# Substitutions in a minibinder against a Haladaptatus MarR family regulator

The binder covered a largely helical surface of a MarR family transcriptional regulator from Haladaptatus, where a patch of valine, alanine, proline and threonine lay beside charged side chains.

Target sequence: MDEDTVALGVELLSKLEHPELSVAEAVDRIETVTTNPALTRTILDEAEKRGVIERENGIIRPQGGGYLRFESDVVTKEGDFSCRRCGTGISTGYFMKLDAGEHGPFGSSCIRKVTGRE

Starting 74-residue minibinder: MSEEEIARRVRMLMKVLKERGAEDKLEDFEEMVEEEIEKGSENVIDDIYEIVLMFIAFMGISYDRFMELVKEAQ

Co-folded model of the target and the binder:
Amino acid sequence: MDEDTVALGVELLSKLEHPELSVAEAVDRIETVTTNPALTRTILDEAEKRGVIERENGIIRPQGGGYLRFESDVVTKEGDFSCRRCGTGISTGYFMKLDAGEHGPFGSSCIRKVTGRE
Amino acid sequence: MSEEEIARRVRMLMKVLKERGAEDKLEDFEEMVEEEIEKGSENVIDDIYEIVLMFIAFMGISYDRFMELVKEAQ
Repeated sequence: MDEDTVALGVELLSKLEHPELSVAEAVDRIETVTTNPALTRTILDEAEKRGVIERENGIIRPQGGGYLRFESDVVTKEGDFSCRRCGTGISTGYFMKLDAGEHGPFGSSCIRKVTGRE
Repeated sequence: MSEEEIARRVRMLMKVLKERGAEDKLEDFEEMVEEEIEKGSENVIDDIYEIVLMFIAFMGISYDRFMELVKEAQ
């Protein structure tokens, strides 16, 4: 179970398009996966070991090479959801299709903010 | 960052966590800092700094506000 959470978090970080993130911004994205402090640090450690991110002096730099193709890698579903990032009620949920599983739901603006596709 | 600078930040964050009654987060913070010290890596100060920044984020405190508290306590 914790292994699945770590895998999801690392894969999420691999899809980020930001040139760099503060620690607070990285935590904001990882909080869509887990709010556990130890798991958050494990996600960052594993991502660094795999070359998914670089870390230095409070800055996180996604290394690129991966991204979501919104037309094929994002699925929409109609329902009654709470956005995983902001908690706002939404009727259309956006889900990332990751190898680790579907990650969501998000509102349309939040999925763009999380991934850096603003 | 110097040992003195990181110590000030650690003490201030512990104070904030205590004042807000965030006992679970304080326990987590102390444990994570202790683990980094026990590892004894050459990067221990940087690693503890990252943990401080993580917990500032978990508490919803802006970096600028936190640094104001640190400076006021000097």

At the start, the binder's third helix lay across target Val23, Ala24, Val27, Pro37 and Thr40, while its second helix met target Pro37 and Arg41. Binder glutamates formed salt bridges with target Arg41 and Arg55. Each variant was made from the current lead, the best design at that point, and compared with it. All structures and effects reported here were computed predictions, plausible but untested by experiment.

1. M32L/F58M replaced binder Met32, which touched target Pro37 and Arg41, and Phe58, which touched target Val27, Glu31, Pro37 and Thr40. The predicted effect was positive, and the variant became the current lead. Leu32 kept Pro37 and Met58 kept Pro37 and Thr40, while binder Met54 exchanged target Val23 for Val27 and Pro37. A flexible chain in place of the ring may have let the helix settle differently, although neither substitution was tested alone.

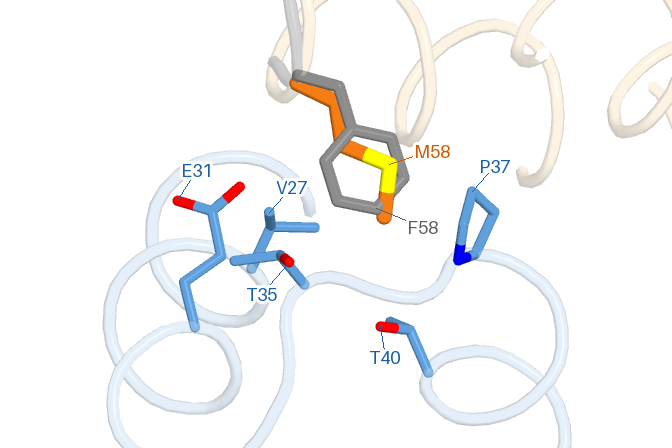
F58M with target Val27, Glu31, Pro37 and Thr40, showing the old side chain in gray, the new in orange and target residues in blue. Throughout, dashed lines are the polar contacts of just the one model drawn; the text counts only contacts that most of the models share.

2. I51W/M54W put tryptophans at binder Ile51, which lay against target Arg41, and Met54, which covered target Val27, Pro37 and Thr40. The predicted effect was strongly negative. The binder could not be placed reliably, perhaps because two bulky rings exceeded the room between the helices.

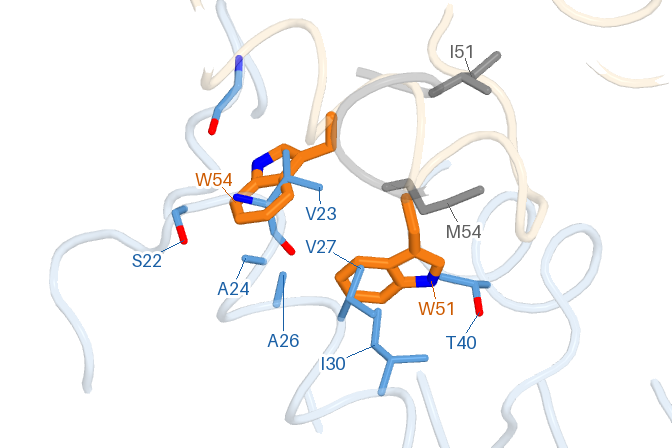
I51W/M54W overlaid on the earlier pose, with target Val23, Val27 and Thr40.

3. In E36K/F55V, the binder exchanged Glu36, salt-bridged to target Arg41, and Phe55, which rested on target Pro37. This pair had a large negative predicted effect. No dependable binding geometry emerged; charge repulsion from the arginine and reduced cover for the proline were both plausible causes.

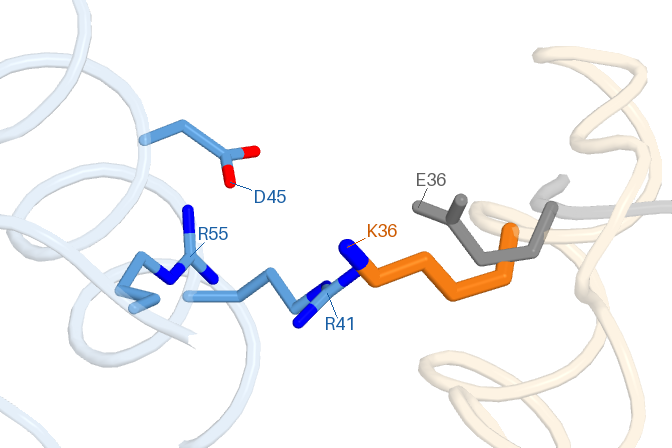
E36K overlaid on the earlier pose, with target Arg41, Asp45 and Arg55.

4. Binder Asp28 and Phe55, both in contact with target Pro37, were changed in D28N/F55W. The effect was predicted to be sharply negative. Trp55 still met the proline, but Asn28 had no stable partner, and binder Tyr49 and Met54 lost target Asn57 and Val27, respectively. The larger ring may have disturbed packing along the helix.

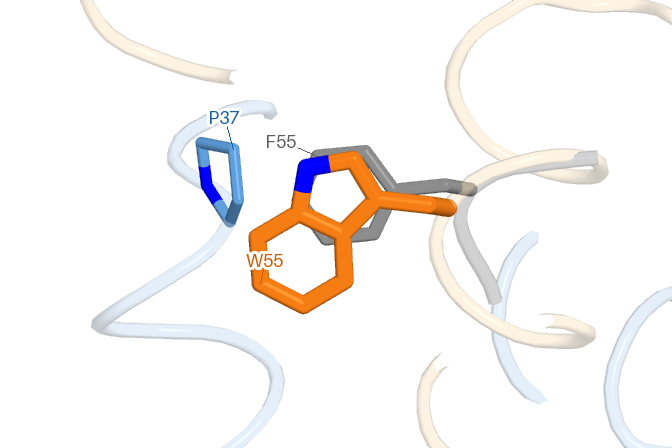
F55W beside target Pro37.

5. N43K/I56L altered binder Asn43, in a loop, and Ile56, in the third helix, neither of which touched the target consistently. With a positive predicted effect, both substitutions were carried into the current lead. Lys43 grazed target Glu48 and Arg55, Leu56 made no lasting contact, and binder Asp46 gained a hydrogen bond to the backbone of target Asn57. These contacts did not clearly explain the gain, which may have been indirect.

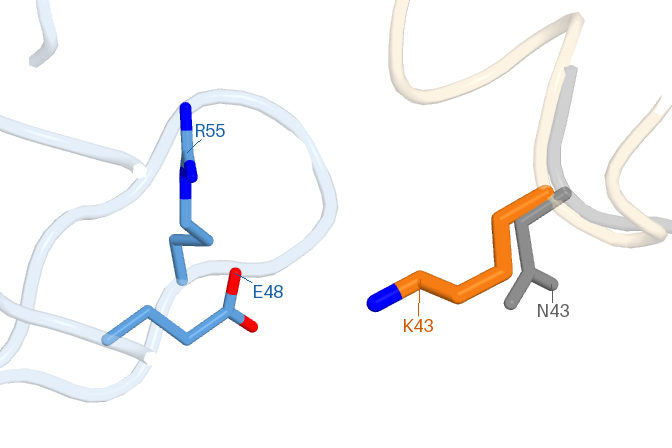
N43K with target Glu48 and Arg55.

6. A57P/M58I changed binder Ala57, which sat against target Ala24 and Val27, and Met58, against target Pro37 and Thr40. A strongly negative effect was predicted. Pro57 kept the alanine's contacts and Ile58 reached only Pro37, while the binder shifted and its Asp46 and Tyr49 lost target Asn57. Proline lacks the backbone hydrogen-bond donor that a helix uses, so it may have distorted this segment.

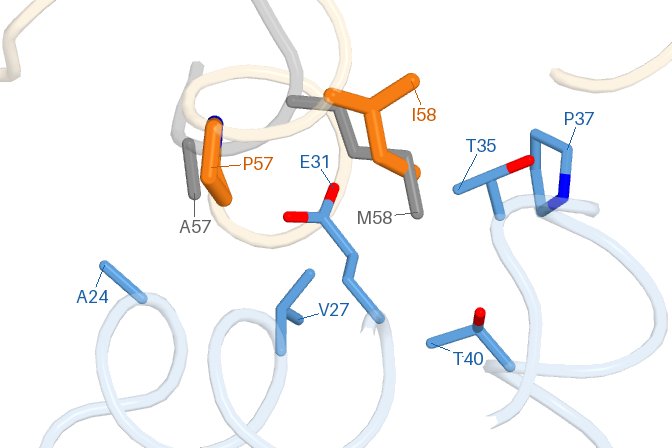
A57P/M58I with target Ala24, Val27, Pro37 and Thr40.

7. E36K/D47E involved two binder acids near target Arg41: Glu36, its salt-bridge partner, and Asp47, which only brushed it. The predicted effect was negative by a wide margin. Lys36 placed a positive charge near the arginine, Glu47 had no stable contact, and binder Asp46 and Tyr49 parted from target Asn57. Repulsion would fit both variants containing E36K, although neither isolated it.

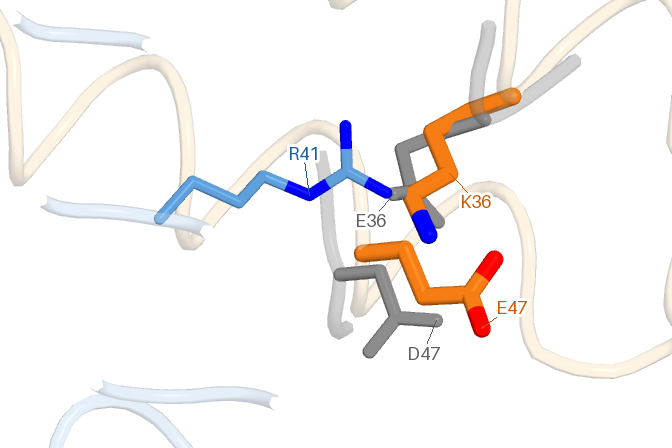
E36K/D47E around target Arg41.

8. D46H/M58R replaced binder Asp46, hydrogen-bonded to the backbone of target Asn57, and Met58, which lay on target Pro37 and Thr40. The outcome was a large negative predicted effect, with no trustworthy model of the complex. Burying a charge on a mostly nonpolar patch was probably costly, and histidine may also have substituted poorly for the carboxylate.

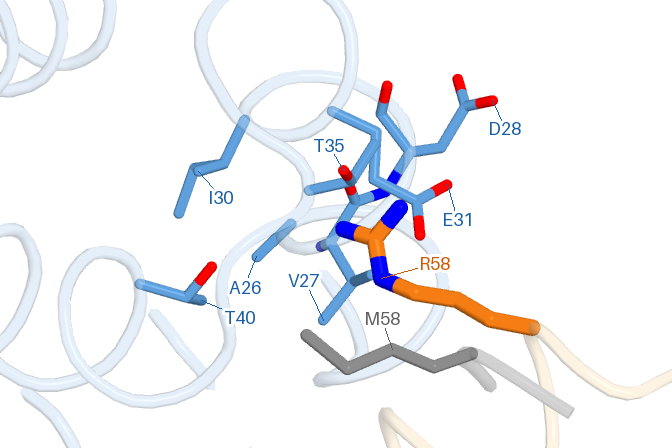
M58R overlaid on the earlier pose, with target Val27, Glu31 and Thr40.

9. D28A/D46E shortened binder Asp28, next to target Pro37, and lengthened binder Asp46, bonded to target Asn57. The predicted effect was neutral, and the current lead was retained. Ala28 still touched the proline, while Glu46 kept the backbone hydrogen bond and leaned on target Glu56 and Asn57. Position 28 apparently did not need a charge.

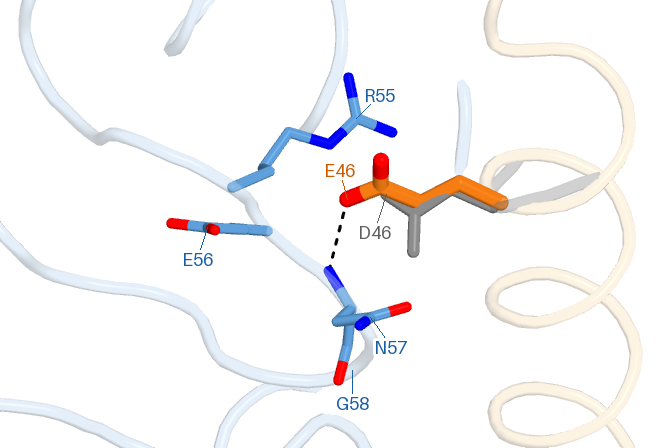
D46E with target Arg55, Glu56, Asn57 and Gly58.

10. Before L32Q/E50D, binder Leu32 contacted target Pro37 and Arg41, and binder Glu50 paired with target Arg41 and Arg55. The substitutions had a strongly negative predicted effect. Gln32 hydrogen-bonded to Arg41 but left Pro37, and Asp50 scarcely reached Arg55. Binder Lys39 also came near Arg41, and binder Asp46 lost its hydrogen bond. The new polar contact seemingly could not repay the loss of nonpolar packing and both salt bridges.

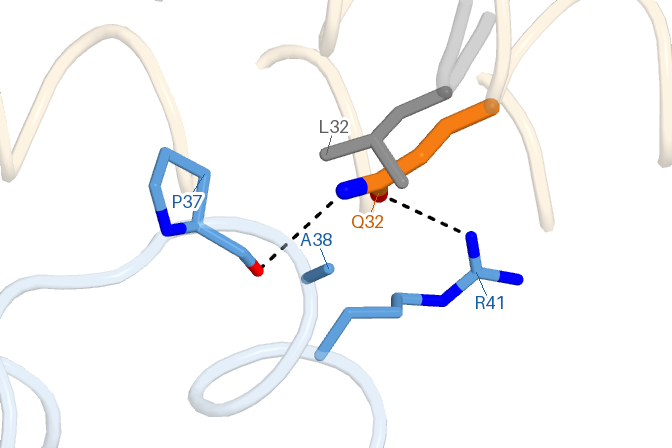
L32Q with target Pro37, Ala38 and Arg41.

11. D28T/K43Y exchanged binder Asp28, on target Pro37, and Lys43, at the fringe of target Glu48 and Arg55. Here the predicted effect was negative. Thr28 met target Ala38 instead, Tyr43 found no steady partner, and binder Leu32 and Asp46 lost target Pro37 and Asn57, respectively. Poorer enclosure of the proline may have been responsible.

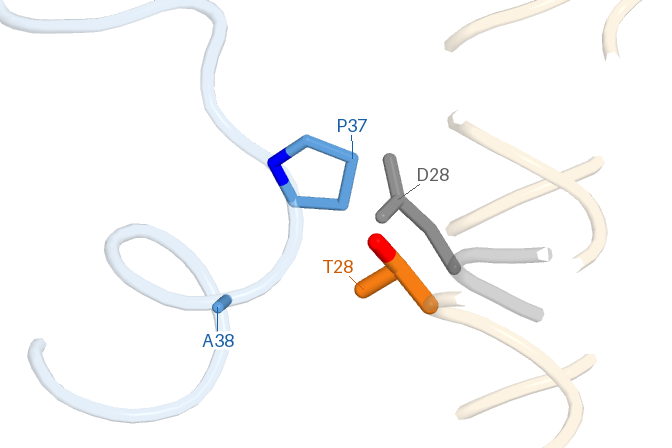
D28T with target Pro37 and Ala38.

12. K43N/D47N removed the charges of binder Lys43, marginally touching target Glu48 and Arg55, and Asp47, marginally touching target Arg41. Essentially no change was predicted, so the current lead stood. Asn43 made no consistent contact, and Asn47 still skimmed Arg41. Neither charge seemed important, which cast doubt on Lys43 as the source of the gain in variant 5.

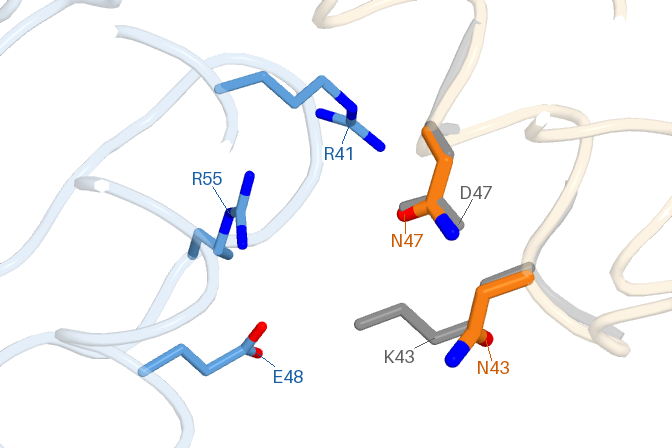
K43N/D47N with target Arg41, Glu48 and Arg55.

13. In D28E/I51K, the binder residues replaced were Asp28, against target Pro37, and Ile51, against target Arg41. The predicted effect was heavily negative. The binder's position became uncertain, possibly because lysine brought a like charge to the arginine where a nonpolar side chain had supported it, though Glu28 could have contributed.

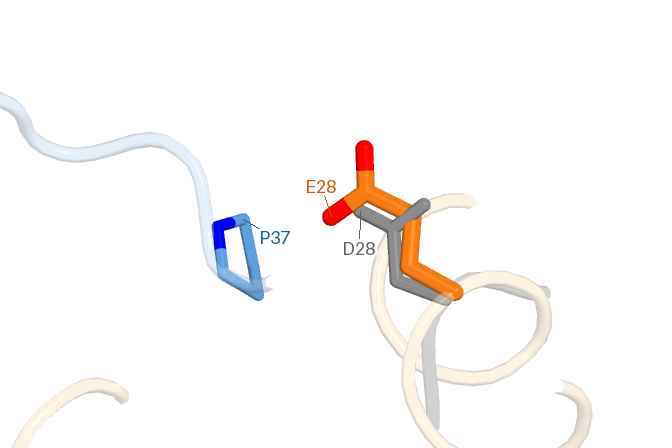
D28E overlaid on the earlier pose, with target Pro37.

14. E36D/Y49N shortened binder Glu36, paired with target Arg41, and Tyr49, which lay over target Asn57 and Gly58. The predicted effect was about neutral, and the variant was not adopted. Asp36 kept the salt bridge, whereas Asn49 lost contact, binder Leu32 and Glu50 released Arg41, and binder Asp46 lost its hydrogen bond. Those interactions appeared dispensable here, perhaps because an acid remained at position 36.

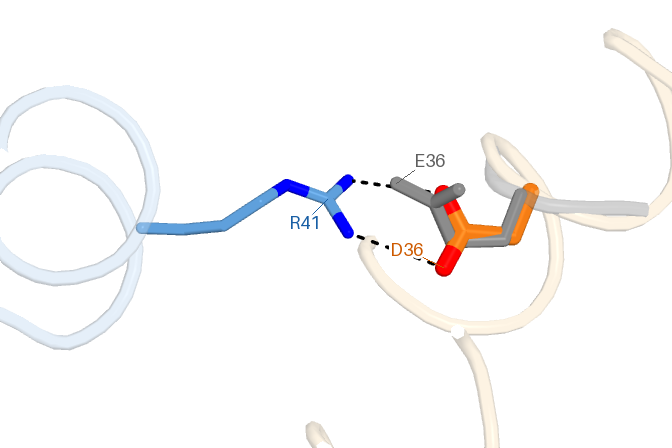
E36D beside target Arg41.

15. D28A/I51T placed smaller side chains at binder Asp28 and Ile51, which touched target Pro37 and Arg41, respectively. A negative effect was predicted. Ala28 kept its contact, but Thr51 did not; binder Glu35 paired with Arg41 as binder Glu50 let go, and the hydrogen bond to target Asn57 disappeared. Because D28A had been tolerated in variant 9, loss of the isoleucine was the likelier cause.

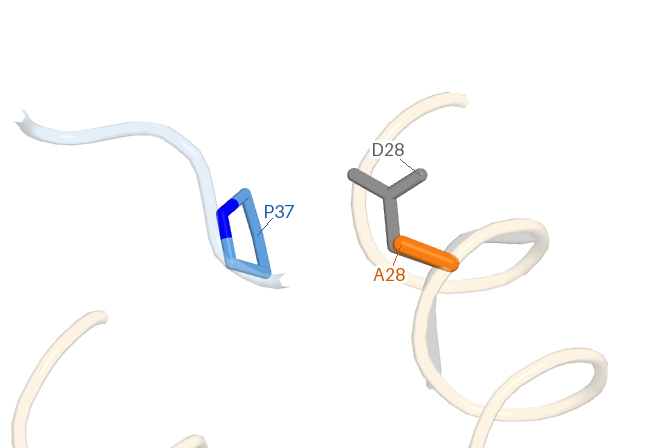
D28A beside target Pro37.

16. L32F/K39E altered binder Leu32, in contact with target Pro37 and Arg41, and Lys39, which lightly touched target Asp45. The predicted effect was severely negative. No reliable arrangement remained to explain it, although a rigid ring may have crowded the space that leucine had filled.

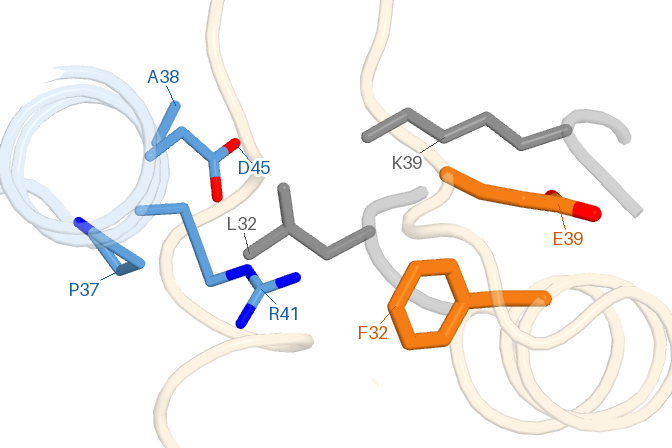
L32F/K39E overlaid on the earlier pose, with target Pro37, Ala38, Arg41 and Asp45.

The best design overall was variant 5, which carried M32L/N43K/I56L/F58M. It was predicted to improve on the start, and its interface was modelled with confidence.

Final sequence: MSEEEIARRVRMLMKVLKERGAEDKLEDFEELVEEEIEKGSEKVIDDIYEIVLMFLAMMGISYDRFMELVKEAQ

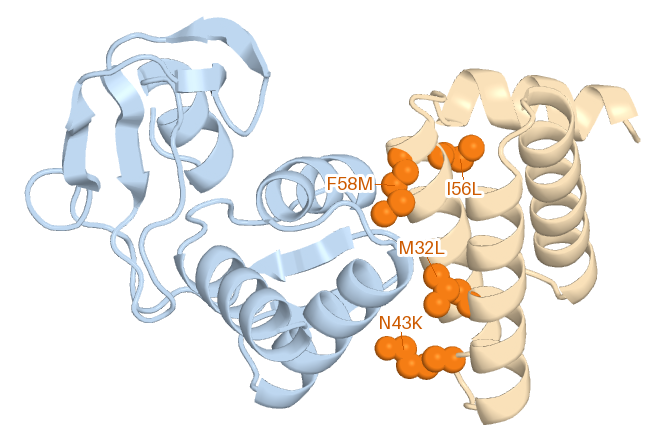
The final complex, with the target in pale blue, the binder in pale orange and side chains that differ from the start as orange spheres.

The predictions favored a nonpolar binder face over target Val23, Ala24, Val27, Pro37 and Thr40, supplied by Leu32, Leu53, Met54, Phe55, Ala57 and Met58. Around target Arg41 and Arg55, they favored an acid of either length at binder position 36, the reach of glutamate at 50 and a nonpolar side chain at 51. Binder positions 43, 47 and 49 accepted asparagine, 28 accepted alanine and 46 accepted glutamate. Since substitutions came in pairs, these individual preferences remained inferences. The models disfavored variants with positive charge at binder positions 36, 51 or 58, larger aromatic side chains at 32, 51, 54 or 55, polar replacements at 32 or 51, or proline within the third helix.